A glycine, its backbone hydrogen-bonded to a tyrosine and a tryptophan of the binder, marks the modelled site on the target, an RNA polymerase alpha subunit C-terminal domain-containing protein from Phocaeicola. The binder is a 112-residue nanobody (VHH). All structures and outcomes here are computed predictions, and none has been checked by experiment.

Target sequence: MGIVEKKLRTMAIRALCQGGFMKVNWCMRNEVKYTIESINVEVLIGTPDEDFKKYRGVGDKVLVEILKIRDKVKSLYNYD

Starting binder: EVQLVESGGGLVQAGGSLRLSCVASGIISERIVIAWYRQPPGNERDWVATIRRTRTSYADSVKGRFTVSRDNAKNTLYLQMNSLEPEDTATYYCWDSKRKIWGQGTLVTVSS

This is the structural model for those sequences.
């Protein structure tokens, strides 16, 4: 994963934390490395795509990263 | 093709109760996340409650007052709203997260 992709992923995680969708522990001061403590799975999956844009820093590119995370969560928790 | 229809809205005094229904025109798997949203007049749509199977989640502003449930035999979800406040005034929608479809909405007005 390239530097730009890592920054977009970090921005997506920050936005999801700000919106109450998850809690994370940042393992490094640069905030690129993190450990996920909890995910509000049903709320994350039940949020319409464009509603994520109301959170700070979420434009089209960050939204794509958020949706990738949601799809991974759907797979891990066996959601439709 | 699945459609969602909300009903049960109306005018109620503060402190009162209403039960909203969301009826699906086709079978909705209980593995699908269904949510209730509301849009107050002139404001953005807000999340209210979410259900998948028996797992439920609620917005802080409605916790303890609202209860979401489902009747699989009737393809219907319910939102029981108790201790209603004027701030609960909104059009209420149900949302199917897999099919990405909204119902038409049902208006709830809470007077003081």
């Amino acid at each position: 994963m390239g530097i730009v992709e890592k920054k977009l992923r970090t921005m997506a995680i920050r936005a999801l934390c700000q919106g109450g969708f998850m809690k994370v522990n940042w393992c490094m001061r640069n905030e690129v490395k993190y450990t996920i403590e909890s995910i509000n799975v049903e709320v994350l999956i039940g949020t319409p795509d464009e509603d994520f844009k109301k959170y700070r820093g979420v434009g089209d590119k960050v939204l794509v990263e958020i949706l990738k995370i949601r799809d991974k969560v759907k797979s891990l928790y066996n959601y439709d | 093709e699945v459609q969602l229809v909300e009903s049960g809205g109306g005018l109620v005094q503060a402190g009162g109760s209403l039960r909203l229904s969301c009826v699906a025109s086709g079978i909705i798997s209980e593995r699908i996340v269904i949510a209730w949203y509301r849009q107050p007049p002139g404001n953005e749509r807000d999340w209210v409650a979410t259900i998948r199977r028996t797992r439920t989640s609620y917005a802080d502003s409605v916790k303890g007052r609202f209860t979401v449930s489902r009747d699989n035999a009737k393809n219907t979800l319910y939102l029981q709203m108790n201790s209603l406040e004027p701030e609960d005034t909104a059009t209420y929608y149900c949302w199917d997260s897999k099919r990405k479809i909204w119902g038409q909405g049902t208006l709830v007005t809470v007077s003081s």

Numbering is sequential along each chain and follows no antibody scheme. In the starting model, binder Tyr37 and Trp95 hydrogen-bond to the backbone of that glycine, target Gly46, and join binder Trp102 around target Pro48. Binder Val33 and Trp47 lie against target Ile45 and Val43, respectively. Salt bridges link binder Arg31, Arg45, Arg55 and Lys100 to target Asp80, Asp51, Glu42 and Asp49, in that order. Each step makes one mutation in the best design so far, called the reference, and is compared with it.

## Step 1: S97T

In the prediction, S97T probably leaves the binder holding the target less tightly. Ser97, in the binder's CDR3, only grazes target Ile45 and Gly46. Threonine keeps the hydroxyl but adds a methyl group near the backbone, which may crowd this spot. The variant cannot be placed reliably on the target, so its contacts are unknown, and Ser97 stays.

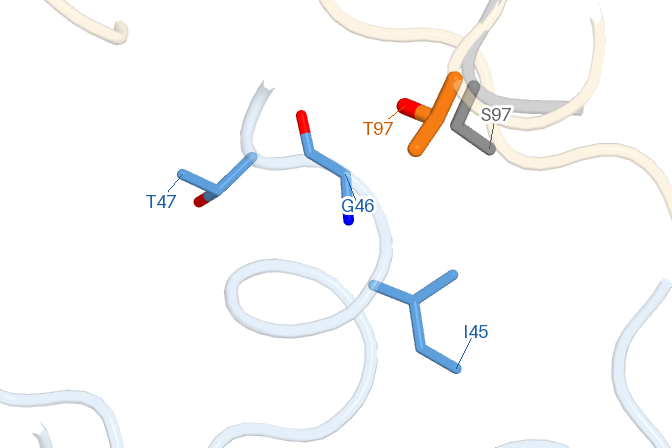
S97T is overlaid on the reference pose, with the old side chain in gray, the new one in orange and target Ile45, Gly46 and Thr47 in blue. Each close-up shows one of several predicted models, with close polar atoms joined by dashes; the text goes by what most predictions agree on, which may be fewer bonds.

## Step 2: R55Q

The predicted outcome of R55Q is a loss of binding. Arg55, in the binder's CDR2, rests against target Glu42 and forms a salt bridge with it. Glutamine is polar but neutral, so the missing charge is a plausible cause, although the variant gives no dependable pose to confirm this. The mutation is dropped.

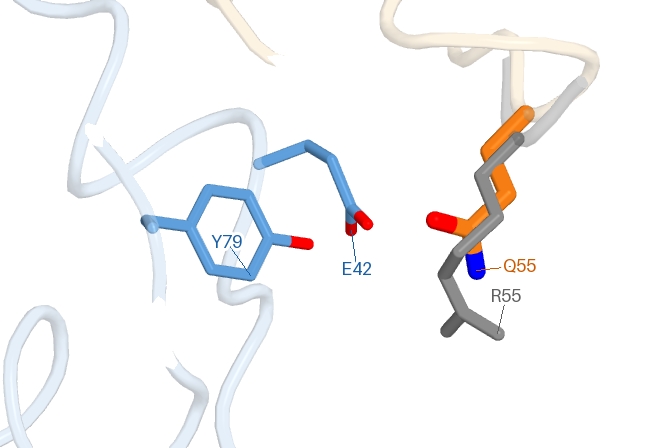
R55Q is shown with target Glu42 and Tyr79.

## Step 3: K98H

With K98H, the binder is expected to be on par with the reference. Lys98, in the binder's CDR3, lies against target Asp80 without a salt bridge, and histidine keeps that contact. Because histidine is mostly neutral, a full positive charge appears unnecessary here. The reference keeps Lys98.

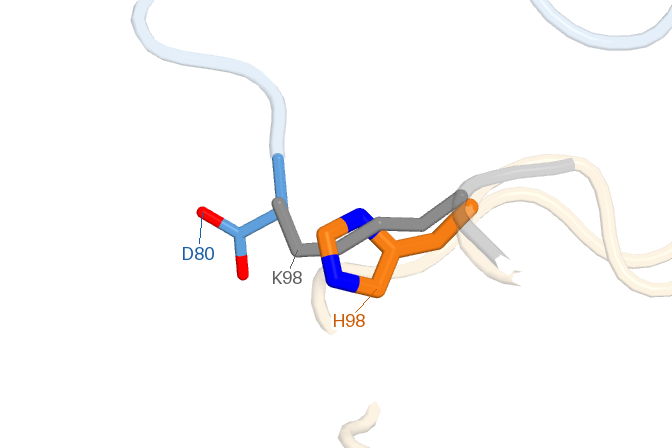
K98H is shown with target Asp80.

## Step 4: K98N

K98N probably weakens binding, according to the model. The binder's lysine touches target Asp80, whereas the asparagine variant has no trustworthy placement. Since histidine is tolerated, lost charge alone is an unlikely explanation; the smaller asparagine may offer too little reach or surface. It is not retained.

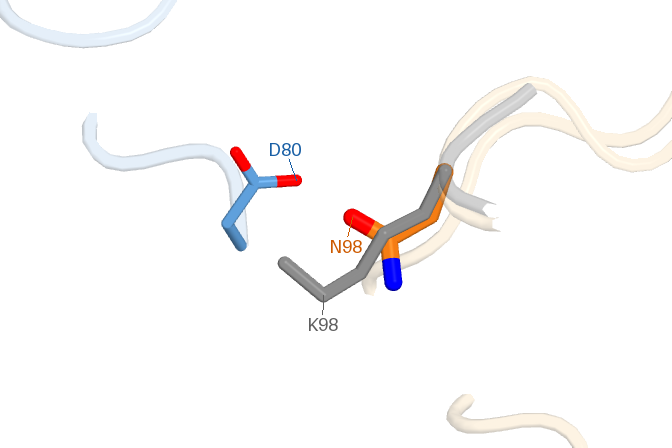
K98N is shown with target Asp80.

## Step 5: S97R

The computed result of S97R is weaker binding. A long, charged side chain replaces the binder serine that skims target Ile45 and Gly46, and the new contacts cannot be assigned with confidence. Although the site has several acidic residues, extra positive charge brings no predicted benefit here, perhaps because arginine does not fit. The reference is unchanged.

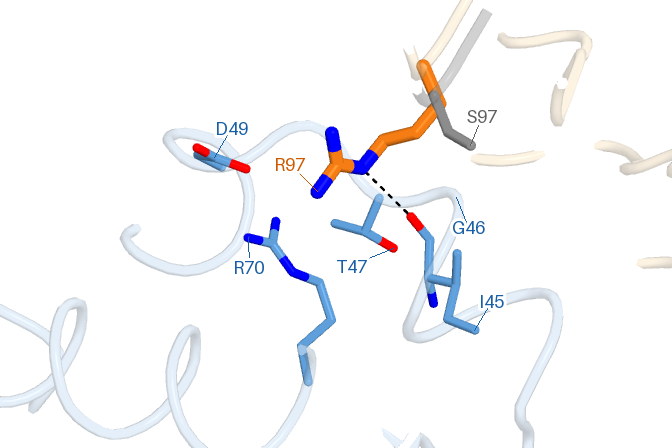
S97R is shown with target Ile45, Gly46, Thr47, Asp49 and Arg70.

## Step 6: S29V

The S29V variant is predicted to bind more loosely than the reference. Ser29, in the binder's CDR1, makes only marginal contact with target Asp80, and the position of the valine variant on the target is uncertain. So slight a contact does not explain the loss, though a branched, nonpolar residue might disturb the loop. Ser29 is kept.

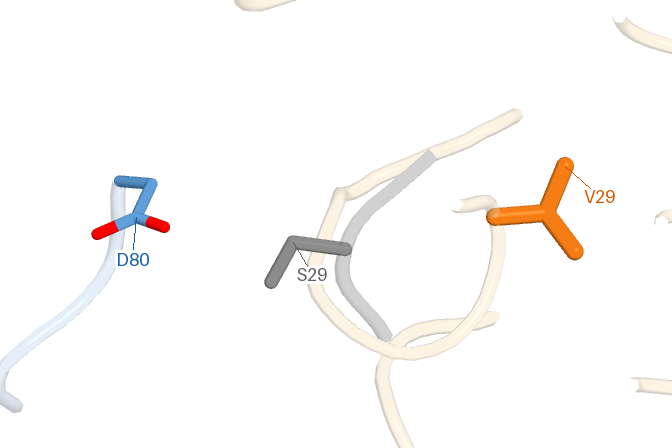
S29V is overlaid on the reference pose beside target Asp80.

## Step 7: S97Q

S97Q is likely, as modelled, to loosen the binder's hold. The light contact of binder Ser97 with target Ile45 and Gly46 gives way to an unresolved interface. Glutamine is neither charged nor branched near the backbone, so the most evident feature it shares with threonine and arginine is being larger than serine. The starting design remains the reference.

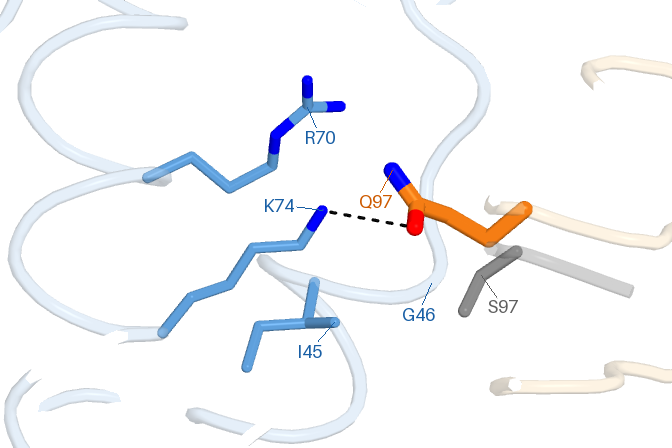
S97Q is shown with target Ile45, Gly46, Arg70 and Lys74.

## Step 8: S57H

The predicted outcome of S57H is a gain in binding. Ser57, in the binder's CDR2, scarcely reaches target Val43. Histidine hydrogen-bonds to target Glu42 and lies against both Glu42 and Val43, while binder Arg52 also gains contact with that glutamate. The imidazole ring plausibly suits this mixed patch because it offers a hydrogen-bond donor to the carboxylate and a flat surface to the nonpolar valine. The S57H variant becomes the reference.

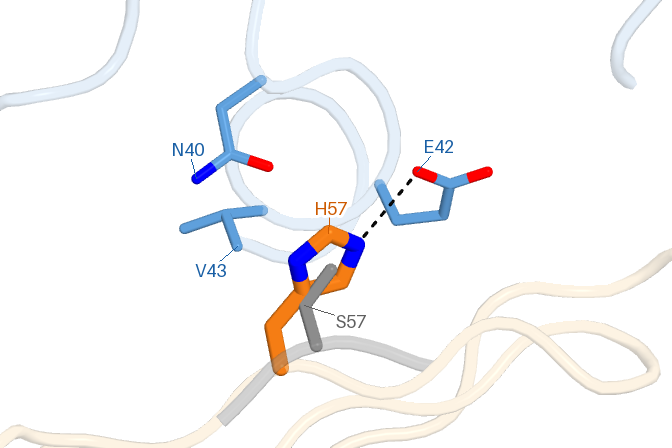
S57H is shown with target Asn40, Glu42 and Val43.

## Step 9: S97L

With S97L, the binder is expected to be far looser than the new reference. Leucine might seem a natural partner for target Ile45, which binder Ser97 only brushes, yet no reliable complex emerges. Polar, charged and hydrophobic replacements have now all fared worse, suggesting limited room or a role for serine in shaping CDR3. The mutation is discarded.

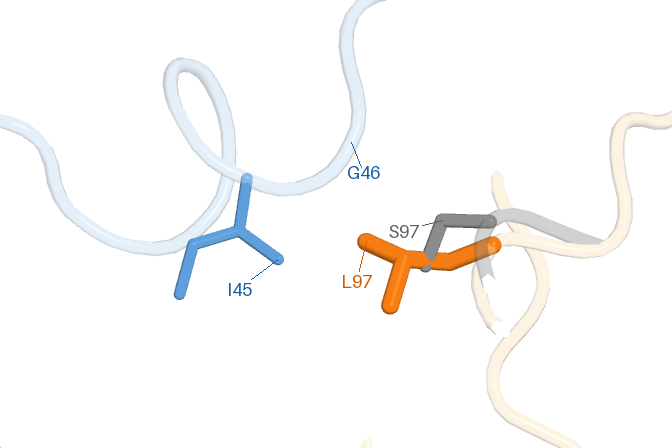
S97L is shown with target Ile45 and Gly46.

## Step 10: R55K

R55K probably leaves predicted binding about as tight as before. Like binder Arg55, lysine lies against target Glu42 and forms a salt bridge with it. Set beside the loss with glutamine, this suggests that positive charge on a long side chain matters more than arginine's particular shape. The reference keeps Arg55.

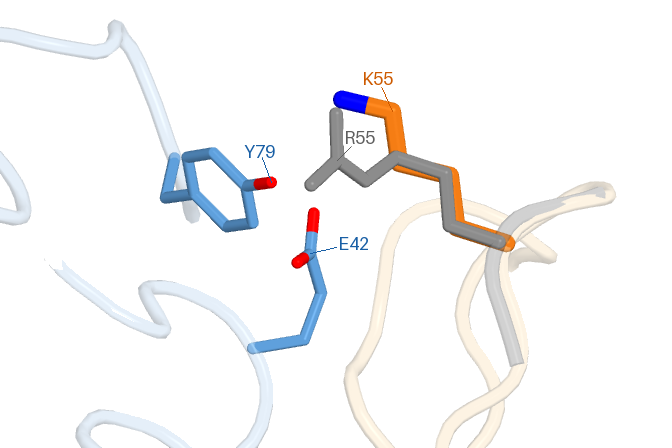
R55K is shown with target Glu42 and Tyr79.

## Step 11: H57R

The modelled effect of H57R is a loss of binding. Binder His57 hydrogen-bonds to target Glu42 and covers it and Val43, whereas the arginine variant settles into no convincing pose. Arginine could in principle pair with the glutamate, but its long, flexible chain may be a poor substitute for a compact ring. His57 stays.

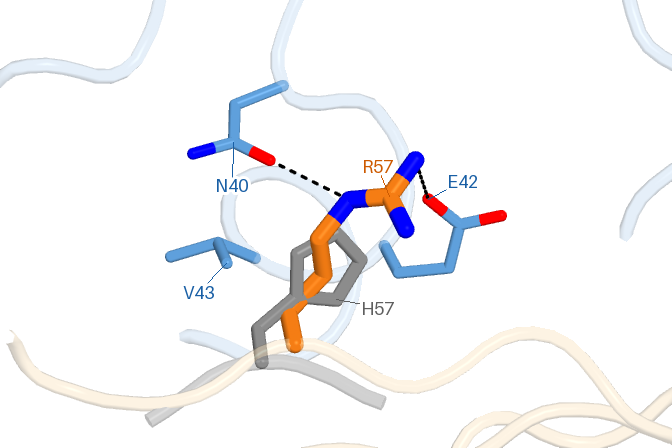
H57R is shown with target Asn40, Glu42 and Val43.

## Step 12: T54E

The T54E variant is predicted to bind about as well as the reference. Position 54 lies in the binder's CDR2, but neither threonine nor glutamate makes a lasting contact with the target. That presumably explains why a negative charge is tolerated in a loop facing an acidic site. The mutation is not carried forward.

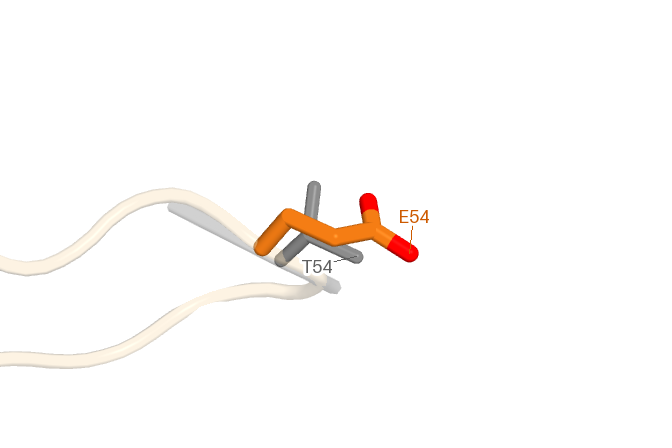
T54E is shown with no target residue near enough to be drawn.

## Step 13: R52G

In the prediction, R52G leaves the binder holding the target far more tightly. Arg52, in the binder's CDR2, lies against target Glu42 and Tyr79, which glycine hardly touches. The new contacts arise at neighboring positions: binder Thr50 now meets target Val43, and binder Arg53 hydrogen-bonds to the backbone of target Tyr77 and Asn78.

Removing the bulky side chain, or adding glycine's backbone freedom, may let the loop seat more closely. A residue that touches the target can thus still stand in the way of better contacts. The design carrying R52G+S57H becomes the reference.

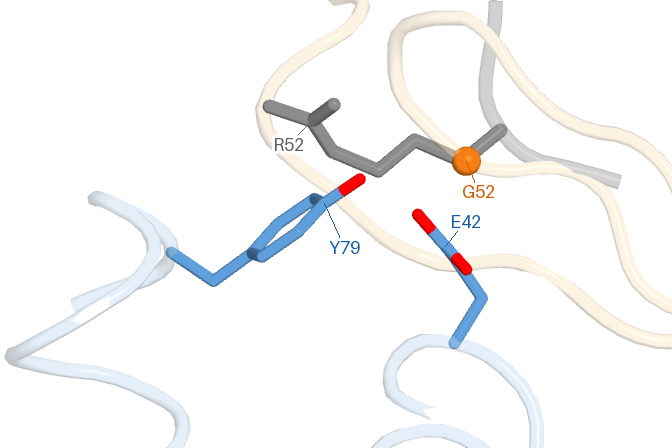
R52G is shown with target Glu42 and Tyr79.

## Step 14: E30S

The computed outcome of E30S is no real change in binding. Glu30, in the binder's CDR1, has only a glancing contact with target Tyr79, as does the serine that replaces it. Removing a negative charge at this peripheral position appears to matter little, and Glu30 is kept.

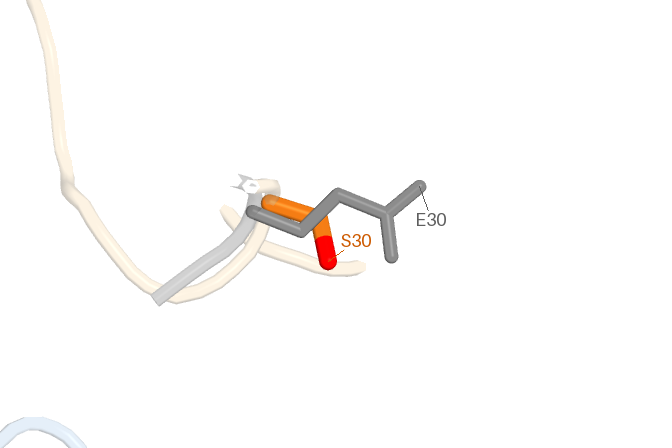
E30S is shown alone, as no target residue is close enough to be drawn.

## Step 15: H57Y

With H57Y, the binder is predicted to be far looser than the reference. Binder His57 by now hydrogen-bonds to target Asn40 as well as Glu42. Tyrosine keeps the bond to Glu42 and the packing against target Glu42 and Val43, but loses the bond to Asn40.

The change also spreads along CDR2. Binder Thr50 loses contact with target Glu42 and Val43, and the backbone of binder Arg53 hydrogen-bonds to target Glu42 instead of Tyr79. The larger ring seems to preserve most of its own contacts at the cost of displacing the loop. His57 is retained.

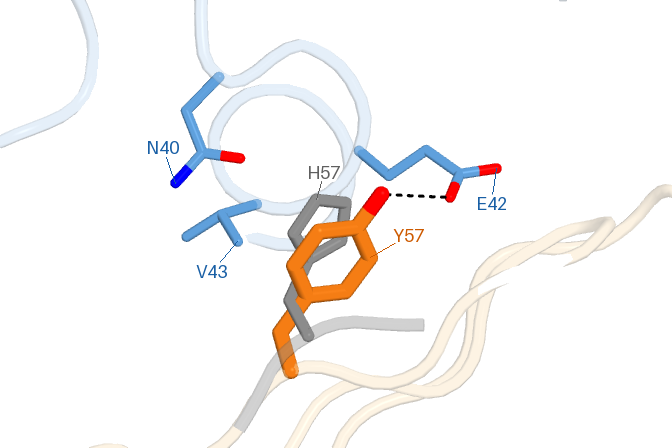
H57Y is shown with target Asn40, Glu42 and Val43.

## Step 16: R53Y

R53Y is expected to leave binding about as tight as in the reference. Like Arg53 in the binder's CDR2, tyrosine hydrogen-bonds to the backbone of target Asn78, rests against target Tyr79 and bonds to that residue through its own backbone. The bond to the backbone of target Tyr77 is lost, so both that bond and the positive charge appear dispensable. The reference keeps Arg53.

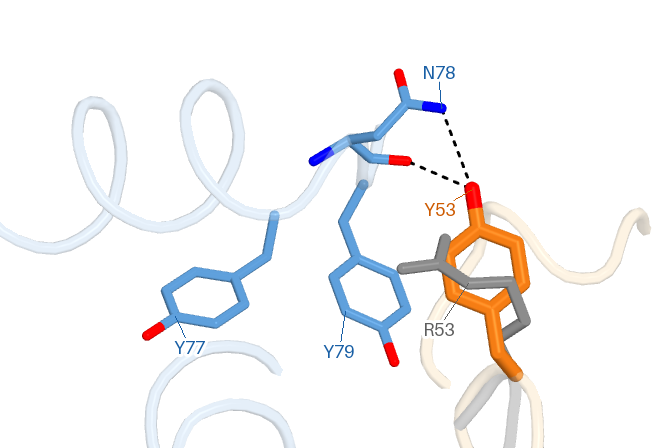
R53Y is shown with target Tyr77, Asn78 and Tyr79.

## The resulting design

The best design is R52G+S57H, which has a confidently modelled interface and is predicted to bind far better than the starting binder.

Final binder: EVQLVESGGGLVQAGGSLRLSCVASGIISERIVIAWYRQPPGNERDWVATIGRTRTHYADSVKGRFTVSRDNAKNTLYLQMNSLEPEDTATYYCWDSKRKIWGQGTLVTVSS

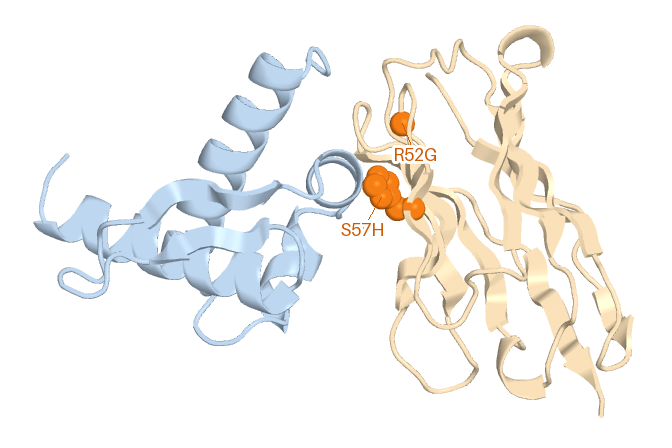
The whole final complex is shown with the target in pale blue, the binder in pale orange and the R52G+S57H positions as orange spheres.

The predictions favor a binder that combines an aromatic patch with a closely seated CDR2. Binder Tyr37, Trp95 and Trp102 lie around target Pro48, with Tyr37 and Trp95 bonded to the backbone of target Gly46. Binder Trp47 and Val33 cover target Val43 and Ile45, and binder Lys100 pairs with target Asp49 despite the like charge of target Arg70 nearby. These contacts appear in both the starting and final models, although no mutation tests them. The other starting salt bridges are absent from the final model.

In the binder's CDR2, the predictions favor histidine at 57, facing target Asn40, Glu42 and Val43, and glycine at 52, which appears to let Thr50 and Arg53 engage. Binder position 53 accepts arginine or tyrosine against target Asn78 and Tyr79. Binder position 55 favors arginine or lysine beside target Glu42, though that comparison precedes R52G and the final model shows only packing there.

The predictions argue against enlarging binder Ser97, and against arginine or tyrosine at 57, glutamine at 55, asparagine at 98 and valine at 29. Charge changes at the peripheral binder positions 30 and 54 make little difference. Acidic as this site is, the predicted gains seem to come from a better fit of CDR2 rather than from added positive charge.